Antibody substitutions against an SCP2 domain-containing protein from Bacillota

The site on this target, an SCP2 domain-containing protein from Bacillota, poses a mixed chemical problem. Its helices expose flexible methionines and a phenylalanine, bordered by polar side chains and open backbone groups. A binder has to cover the greasy surface while making up for the water it displaces from the polar edge.

Target sequence: MTIAELLEKLKAQIAANPAKIANLKATYQFELTGEGGGTYHAVFDNGQYKIGEGPVENPGCTITMATSDFFALMERKLNPMAAFMSGKLKIRGDMGQAMKLHQLFS

Starting antibody Fv: VH: EVQLVQSGAEVKKPGSSVKVSCKASGGIFKKYAFSWVRQAPGQGLEWMGAIFLRYDFTNYAQKFQGRVTITADESTSTAYMELSSLRSEDTAVYYCARFDDGEEPQWYWGQGTLVTVSS VL: NFMLTQPHSVSESPGKTVTISCTRSSGSIGDDFVQWYQQRPGSAPTTVIYENDKRPSGVPDRFSGSIDSSSNSASLTISGLKTEDEADYYCQSDEFSSLRLIFGGGTKLTVL

Backbone model:
Amino acid sequence: MTIAELLEKLKAQIAANPAKIANLKATYQFELTGEGGGTYHAVFDNGQYKIGEGPVENPGCTITMATSDFFALMERKLNPMAAFMSGKLKIRGDMGQAMKLHQLFS
Amino acid sequence: EVQLVQSGAEVKKPGSSVKVSCKASGGIFKKYAFSWVRQAPGQGLEWMGAIFLRYDFTNYAQKFQGRVTITADESTSTAYMELSSLRSEDTAVYYCARFDDGEEPQWYWGQGTLVTVSS
Amino acid sequence: NFMLTQPHSVSESPGKTVTISCTRSSGSIGDDFVQWYQQRPGSAPTTVIYENDKRPSGVPDRFSGSIDSSSNSASLTISGLKTEDEADYYCQSDEFSSLRLIFGGGTKLTVL
């Protein structure tokens, strides 16, 4: 899986159930390490969203993972509680909004 | 090999507080999360709250918000749960559970601590 | 918050197969991993299934777990039932979006 393929999957999931982001107002930064990674951002504003490359000003939540672990998490092959406790899933900022990202990929 | 040893049974009067300890052996203490779960006589398991030590983050069930305090002492590898303003309906076995993120990610349970609240 | 609903009791004869259901009230059963615990009288709970369908070391392979998105439920299946399996069984999910543990009400299994 690539980041481009993951983004297409996310956009399709949002299109299939736009209610998931209707009340979501959050700015996320993703710091994906290792092969195929990079820094990305996603901005949600009550039903609208924008995803881009690079850092964003004042993210409410920054998520740091190895790229391979991030894909495993999205494919439900990695236990999110275990990843959180091991530090494979690092979260800075609003913990509750970081957790809601799990629901977007369901 | 996870071992969680809880403090002994306690008898308390209404209006007092109880602090139950949960000593963990093995592993790096601050990598863990600890949950507290109680079970009243003849009833099911009731989650009270958890502490996520890596993040210094504590979360409580709404029912216990304001009465429960969950803490930890890294130097003794011990988690604590304190419940204040005790009532007779707080009579229960209090369990600690530790989440271990090894090859079999799961919650491991202590032996339980009976707290009896009576006049 | 979602709830997990279990039957209050089930019973079955030694050697037979029993299935205990765990129905999630809102959201999808697939959103959060399901664990199953066995609790014998006077003892702490122990894990018999984690992450929906995995067995910890030492748990006999006659214990199996599954989830079903169409009924929004999880199931614990015990085949080759033994008298020692008589216990209370709880399903549980980590509600990851809120970092909370949700328990089912428990099911008393009687082996006759």
């Amino acid at each position: 899986m690539t980041i481009a393929e993951l983004l297409e999957k996310l956009k399709a999931q949002i299109a299939a159930n736009p209610a998931k982001i209707a009340n979501l107002k959050a700015t996320y930064q993703f710091e994906l390490t290792g092969e195929g990674g990079g820094t990305y951002h996603a901005v949600f504003d009550n039903g609208q969203y924008k995803i881009g490359e690079g850092p964003v000003e004042n993210p409410g939540c920054t998520i740091t993972m190895a790229t391979s672990d991030f894909f495993a998490l999205m494919e439900r092959k990695l236990n999110p509680m275990a990843a959180f406790m091991s530090g494979k899933l690092k979260i800075r900022g609003d913990m509750g909004q970081a957790m809601k990202l799990h629901q977007l990929f369901s | 090999e996870v071992q969680l040893v809880q403090s002994g049974a306690e008898v308390k009067k209404p209006g007092s507080s109880v602090k139950v300890s949960c000593k963990a052996s093995g592993g790096i203490f601050k990598k863990y999360a600890f949950s507290w779960v109680r079970q009243a006589p003849g009833q099911g398991l009731e989650w009270m709250g958890a502490i996520f030590l890596r993040y210094d983050f504590t979360n409580y069930a709404q029912k216990f918000q304001g009465r429960v305090t969950i803490t930890a002492d890294e130097s003794t590898s011990t988690a604590y749960m304190e419940l204040s303003s005790l009532r007779s309906e707080d009579t229960a076995v209090y369990y600690c559970a530790r989440f271990d993120d090894g090859e079999e990610p799961q919650w491991y349970w202590g032996q339980g601590t009976l707290v009896t609240v009576s006049s | 918050n979602f709830m997990l609903t279990q039957p209050h009791s089930v019973s079955e004869s030694p050697g037979k197969t029993v299935t205990i259901s765990c129905t999630r009230s809102s959201g999808s059963i697939g959103d959060d991993f399901v664990q199953w615990y066995q609790q014998r009288p006077g003892s702490a709970p122990t894990t018999v299934i984690y992450e929906n369908d995995k067995r910890p070391s030492g748990v006999p392979d006659r214990f199996s777990g599954s989830i079903d998105s169409s009924s929004n439920s999880a199931s614990l299946t015990i085949s080759g039932l033994k008298t020692e399996d008589e216990a209370d069984y709880y399903c549980q999910s980590d509600e990851f979006s809120s970092l909370r543990l949700i328990f089912g009400g428990g099911t008393k299994l009687t082996v006759l």

All structures and binding effects described here are computed, and none is measured. Numbering is sequential along each chain, and antibody residues are labelled heavy or light.

Candidate 1. The light chain takes F to D at position 33 and L to R at position 99. Light F33 rests on target N79, and light L99 on target M81, F84 and M99. The pair yields a binder predicted to grip less firmly than the starting design, which remains the parent, the best design so far. Light D33 still meets target N79, light R99 trades target M99 for M95, and light S97 leaves target Q103. A charge among hydrophobic side chains is a plausible cost, though neither substitution is tested alone.

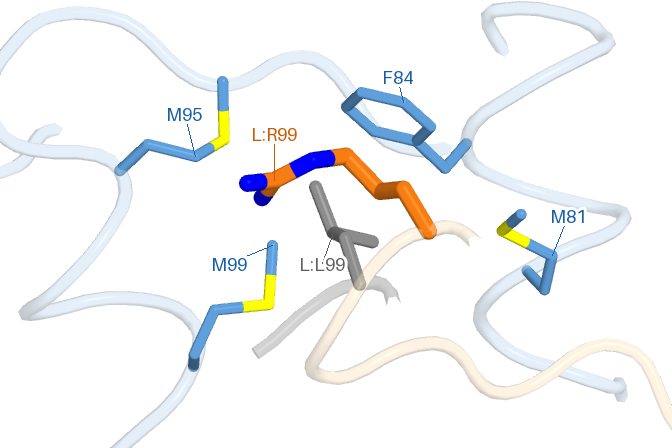
Light L to R at position 99 is shown with the old side chain in gray, the new one in orange, and target M81, F84, M95 and M99 in blue. Each close-up shows one of several predicted models, with close polar atoms joined by dashes; the description keeps to bonds found in a majority of the models.

Candidate 2. The light chain takes D to P at position 31 and D to N at position 53. Light D31, in CDR-L1, forms a salt bridge with target R76, while light D53 has no lasting contact. With both in place, the binder is predicted to outperform the parent, and replaces it. Light P31 lies against target R76 without a salt bridge, and light N53 stays off the target. Proline may stiffen the loop, or shedding negative charge may help, but the two contributions cannot be separated.

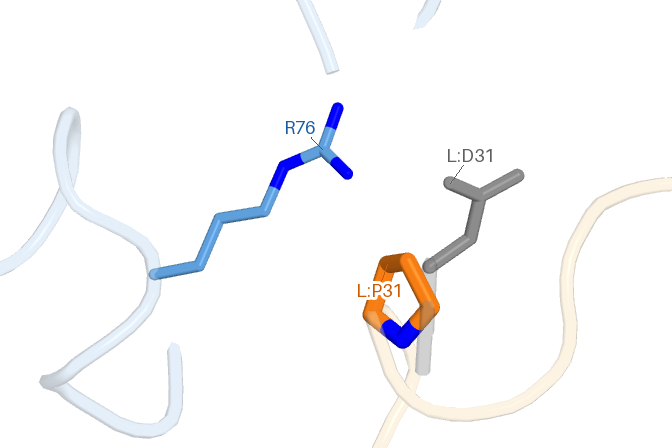
Light D to P at position 31 is shown by target R76, with the old binder overlaid on the new pose.

Candidate 3. The substitutions are heavy D to K at position 101 and light S to T at position 97. Heavy D101 touches target S86 and hydrogen-bonds to its backbone, and light S97 touches target Q103. These CDR3 changes leave modelled binding about as it is, and the parent stays. Both new residues keep their partners, but that hydrogen bond goes, as does one from heavy R54 to the target M85 backbone. These bonds may be worth little more than bonds to water.

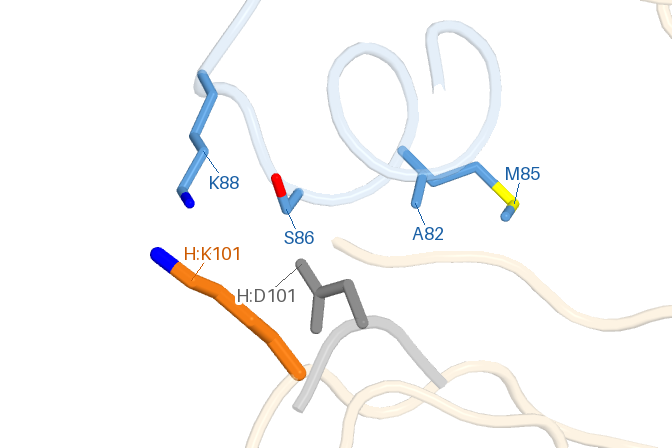
Heavy D to K at position 101 is shown with target A82, M85, S86 and K88.

Candidate 4. The heavy chain takes A to F at position 33, where the CDR-H1 alanine sits against target M85. This seems to diminish predicted affinity and is dropped. Heavy F33 still meets target M85, and heavy F57 reaches target M95. Heavy Y55 gains target I91 but loses its hydrogen bond to the target F84 backbone, and light F96 leaves target L89. The ring is probably too bulky here and displaces its neighbors.

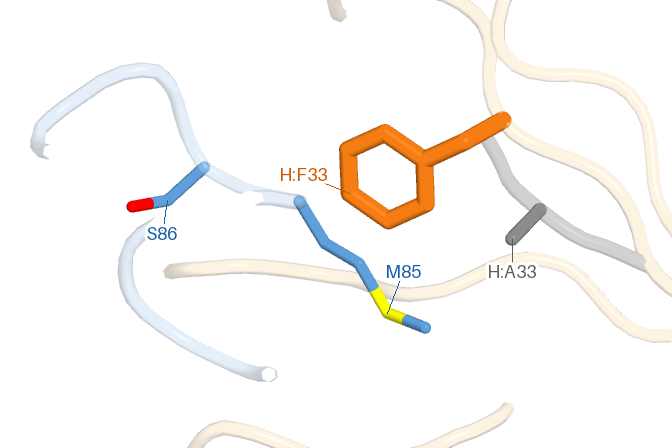
Heavy A to F at position 33 is shown with target M85 and S86.

Candidate 5. The substitutions are heavy Q to F at position 106 and light P to D at position 31. Heavy Q106 has no stable target partner, and light P31 leans on target R76. In short, the prediction is worse binding, so neither is kept. Heavy F106 finds no partner either. Light D31 restores the salt bridge, and hydrogen bonds form from the light G30 backbone to target R76 and from light S97 to target Q103. These gains do not explain the decline.

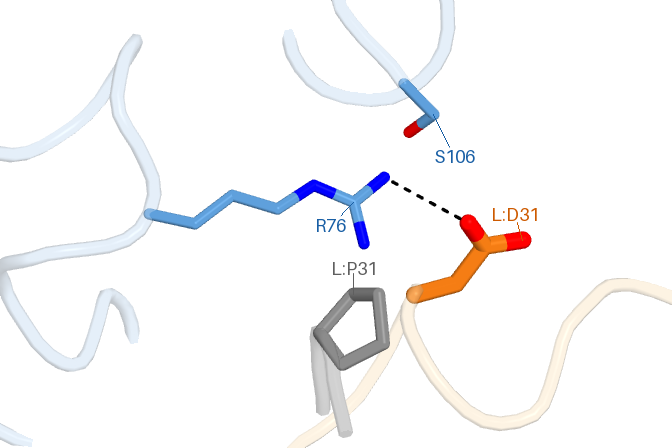
Light P to D at position 31 is shown with target R76 and S106.

Candidate 6. The heavy chain takes F to T at position 57, a CDR-H2 site without consistent target contact in the parent. The computed binding verdict is neutral, and the parent stays. Heavy T57 only grazes target M95, and light S97 leaves target Q103. Heavy position 57 appears peripheral enough to do without a ring.

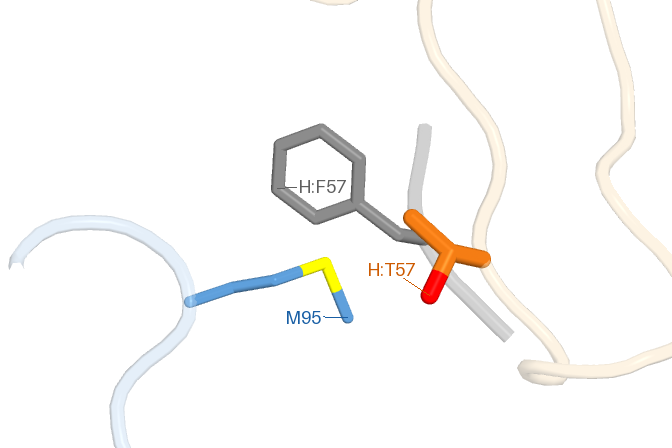
Heavy F to T at position 57 is shown with target M95.

Candidate 7. The heavy chain takes Y to F at position 55 and F to H at position 99. Heavy Y55 hydrogen-bonds to the backbone of target F84 and L89 and lies against target F84 and M95. Heavy F99 covers target M81, A82 and M85. The resulting binder is predicted to grip far less firmly than the parent and is dropped. Heavy F55 touches target F84 and K90 without those hydrogen bonds, and heavy H99 loses target M81. The missing hydroxyl, a polar ring among methionines, or both could be responsible.

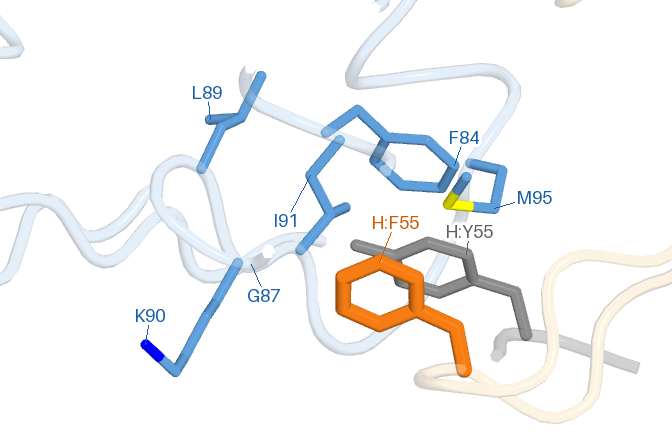
Heavy Y to F at position 55 is shown with target F84, L89, K90 and M95.

Candidate 8. The substitutions are heavy Y to H at position 55 and light F to W at position 33. Heavy Y55 bonds to the target backbone at F84 and L89, and light F33 rests on target L78 and N79. With both in place, the binder roughly matches the parent in predicted binding, and neither is kept. Heavy H55 retains the bond to target F84, light W33 retains target N79, and the light P31 backbone gains a bond to target N79. Histidine may partly stand in for the tyrosine hydroxyl.

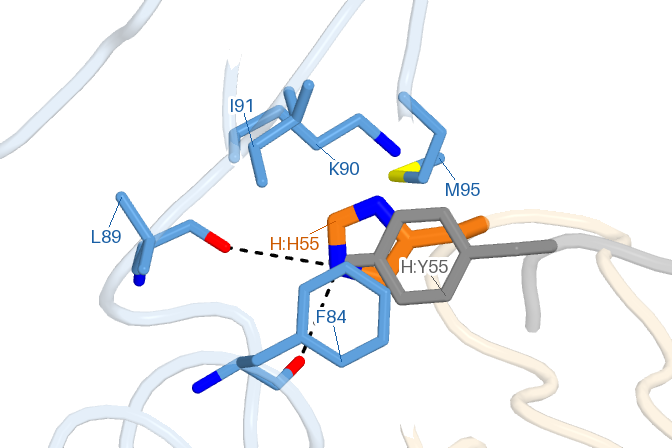
Heavy Y to H at position 55 is shown with target F84, L89, K90 and M95.

Candidate 9. The heavy chain takes A to S at position 33, where alanine touches target M85. This CDR-H1 substitution strengthens predicted binding and gives the new parent. Heavy S33 touches the same methionine with no new hydrogen bond to the target, so the contacts do not explain the gain. Serine presumably fits where phenylalanine crowds, and its hydroxyl might steady the antibody's own loops.

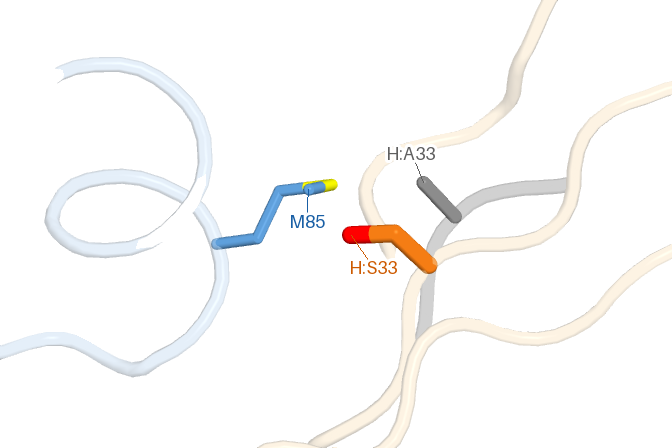
Heavy A to S at position 33 is shown with target M85.

Candidate 10. The light chain takes F to H at position 33 and R to L at position 100. Light F33 contacts target L78 and N79, and light R100 just brushes target M81. The pair seems to leave predicted affinity intact and is not carried forward. Light H33 keeps target N79, and light L100 remains marginal. Elsewhere, gains such as a hydrogen bond from light S97 to target H102 may offset losses such as heavy F99 leaving target A82.

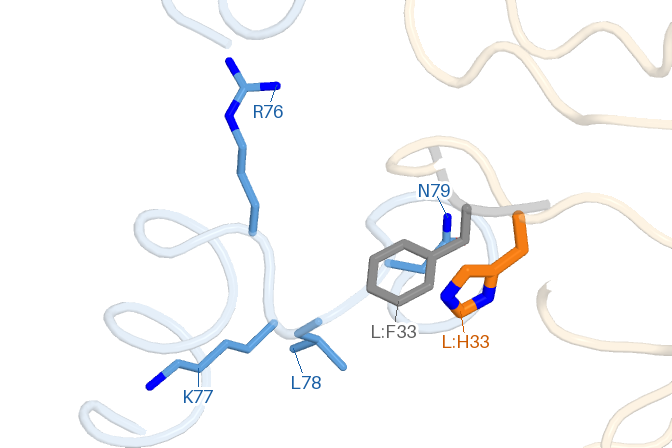
Light F to H at position 33 is shown with target R76, K77, L78 and N79.

Candidate 11. The heavy chain takes Y to F at position 55 and F to Y at position 99. Heavy Y55 bonds to the backbone of target F84 and L89, and heavy F99 now covers target A82 and M85. The short version is likely no change in computed binding, so the parent stays. Heavy F55 again lacks the hydrogen bonds, heavy Y99 touches target M85, and heavy F52 gains target M81. This points toward histidine as the larger problem in candidate 7, although heavy Y99 could be masking a cost of heavy F55.

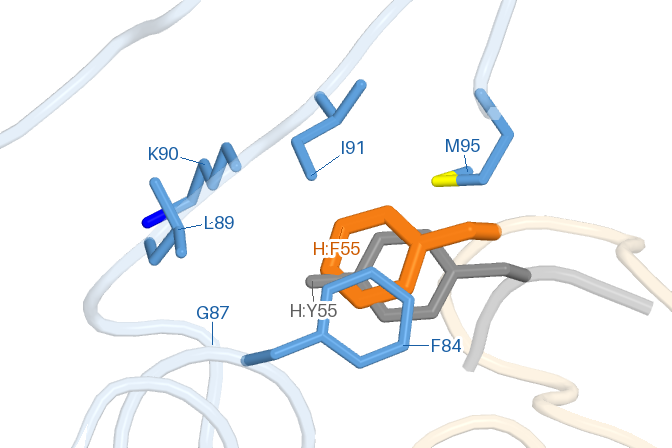
Heavy Y to F at position 55 is shown with target F84, L89, K90 and M95.

Candidate 12. The substitutions are heavy R to H at position 54 and light F to V at position 96. Heavy R54 hydrogen-bonds to the backbone of target M85 and S86, and light F96 spans target P80, M81, F84, L89 and H102. The predicted verdict is neutral, and neither is kept. Heavy H54 touches only target G87, and light V96 only target P80 and H102. New contacts may compensate, including heavy F52 against target M81 and a hydrogen bond from light D32 to target H102.

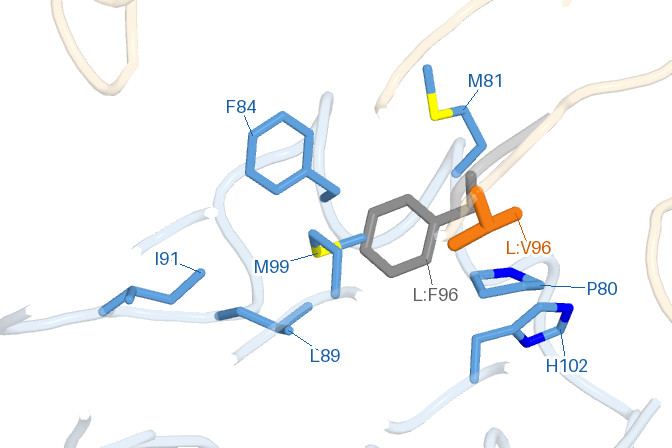
Light F to V at position 96 is shown with target P80, M81, F84, L89 and H102.

Candidate 13. The light chain takes P to D at position 31 and S to R at position 98. Light P31 lies against target R76, and light S98 has no regular partner. This yields a binder expected to grip about as firmly as the parent, which stays. Light D31 regains the salt bridge, while light R98 makes no lasting contact. Together with candidates 2 and 5, this suggests the bridge offers little net benefit, perhaps because water already serves both charges well.

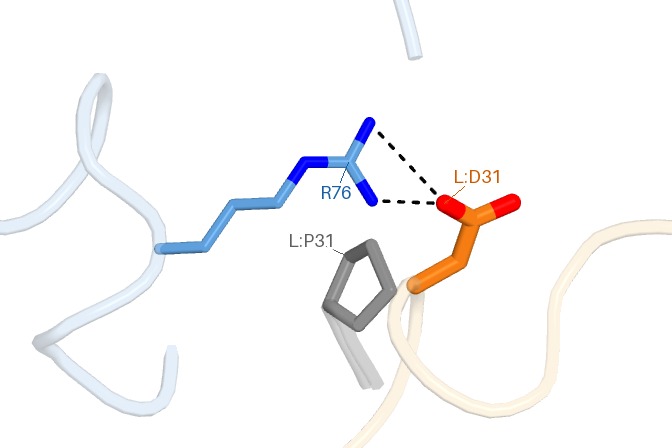
Light P to D at position 31 is shown with target R76.

Candidate 14. The light chain takes L to M at position 99, where the CDR-L3 leucine meets target M81, F84 and M99. With methionine in place, the binder about matches the parent's modelled binding, and leucine stays. The new side chain keeps those partners and adds target M95. Hydrophobic character seems to matter more here than extra reach.

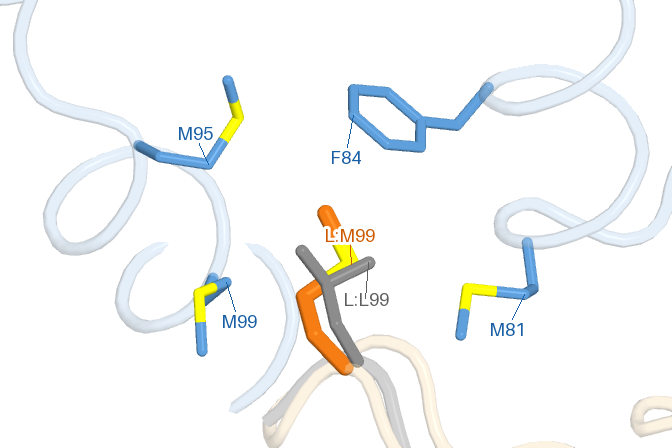
Light L to M at position 99 is shown with target M81, F84, M95 and M99.

Candidate 15. The light chain takes D to E at position 94 and F to Y at position 96. Light D94 touches target M81, and light F96 spans target P80, M81, F84, L89 and H102. These CDR-L3 substitutions greatly weaken predicted binding and are dropped. Light E94 keeps target M81, and light Y96 trades target L89 for M99, changes too modest to explain the loss. A longer acid or an added hydroxyl may be costly to bury, but neither is isolated.

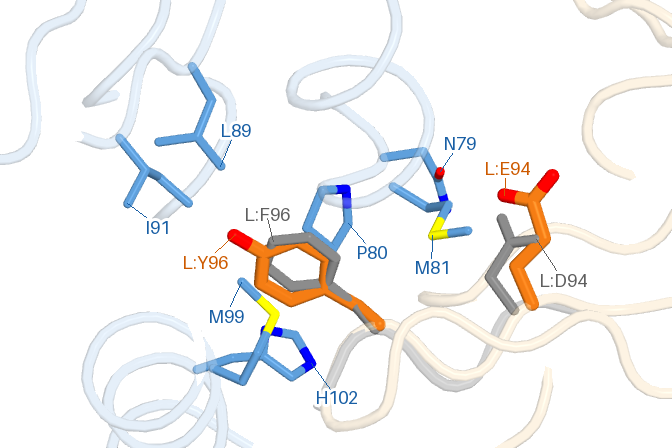
Light F to Y at position 96 and D to E at position 94 are shown with target P80, M81, L89, M99 and H102.

Candidate 16. The substitutions are heavy F to Y at position 99 and light L to F at position 101. Heavy F99 covers target A82 and M85, and light L101 scarcely reaches target M81. The pair seems to enhance predicted affinity and gives the new parent. Heavy Y99 keeps target M85, light F101 settles against target M81 and M85, and the light P31 backbone bonds to target N79. Aromatic rings pair well with polarizable methionine sulfur, so fuller coverage is a plausible reason, though the credit belongs to the pair.

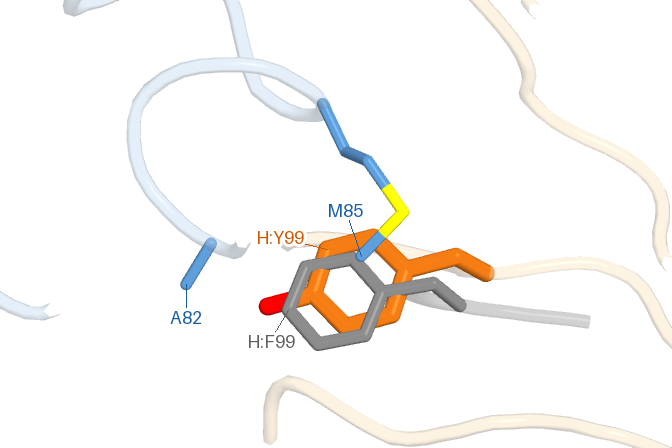
Heavy F to Y at position 99 is shown with target A82 and M85.

Candidate 17. The heavy chain takes F to V at position 52, where the CDR-H2 ring lies on target F84 and M85. In brief, worse binding is predicted, and the parent stays. Heavy V52 touches the same residues and light P31 regains target R76, but heavy Y55 loses its bond to the target F84 backbone. The smaller, branched side chain probably fills the space less well and gives the loop less support.

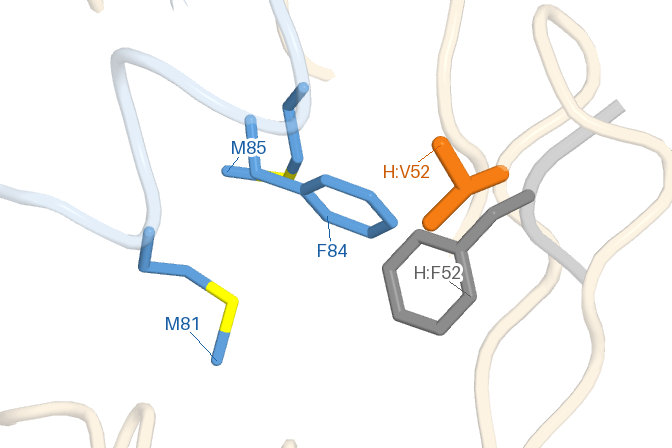
Heavy F to V at position 52 is shown with target M81, F84 and M85.

The best design overall is candidate 16, predicted to bind far better than the start, with a confidently modelled interface. It carries heavy S33 and Y99 and light P31, N53 and F101.

Final sequence: VH: EVQLVQSGAEVKKPGSSVKVSCKASGGIFKKYSFSWVRQAPGQGLEWMGAIFLRYDFTNYAQKFQGRVTITADESTSTAYMELSSLRSEDTAVYYCARYDDGEEPQWYWGQGTLVTVSS VL: NFMLTQPHSVSESPGKTVTISCTRSSGSIGPDFVQWYQQRPGSAPTTVIYENNKRPSGVPDRFSGSIDSSSNSASLTISGLKTEDEADYYCQSDEFSSLRFIFGGGTKLTVL

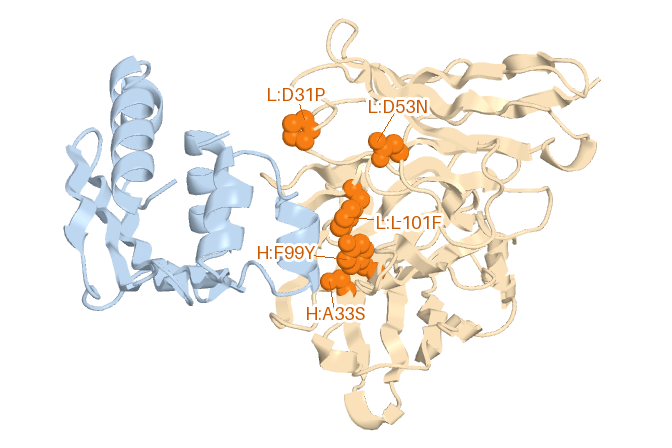
The whole final complex is shown with the target in pale blue, the binder in pale orange, and side chains that differ from the start as orange spheres.

The predictions favor a largely aromatic, hydrophobic cover over target M81, F84 and M85. That means phenylalanine at heavy 52, tyrosine at heavy 99 together with phenylalanine at light 101, and leucine or methionine at light 99. Heavy 33 does best when small, with serine ahead of alanine. Light F96 makes broad contact, although valine is tolerated there alongside heavy H54.

At the edge, heavy R54 and Y55 bond to the target backbone and light F33 lays a ring on target N79, but each can be replaced in some combinations. Light P31 with N53 is favored over the original aspartates, despite the lost salt bridge. The predictions argue against bulk at heavy 33 and valine at heavy 52. With less certainty, because the evidence comes from paired substitutions, they also discourage placing or extending polar groups around target M81, as with light R99, heavy H99, or light E94 with Y96.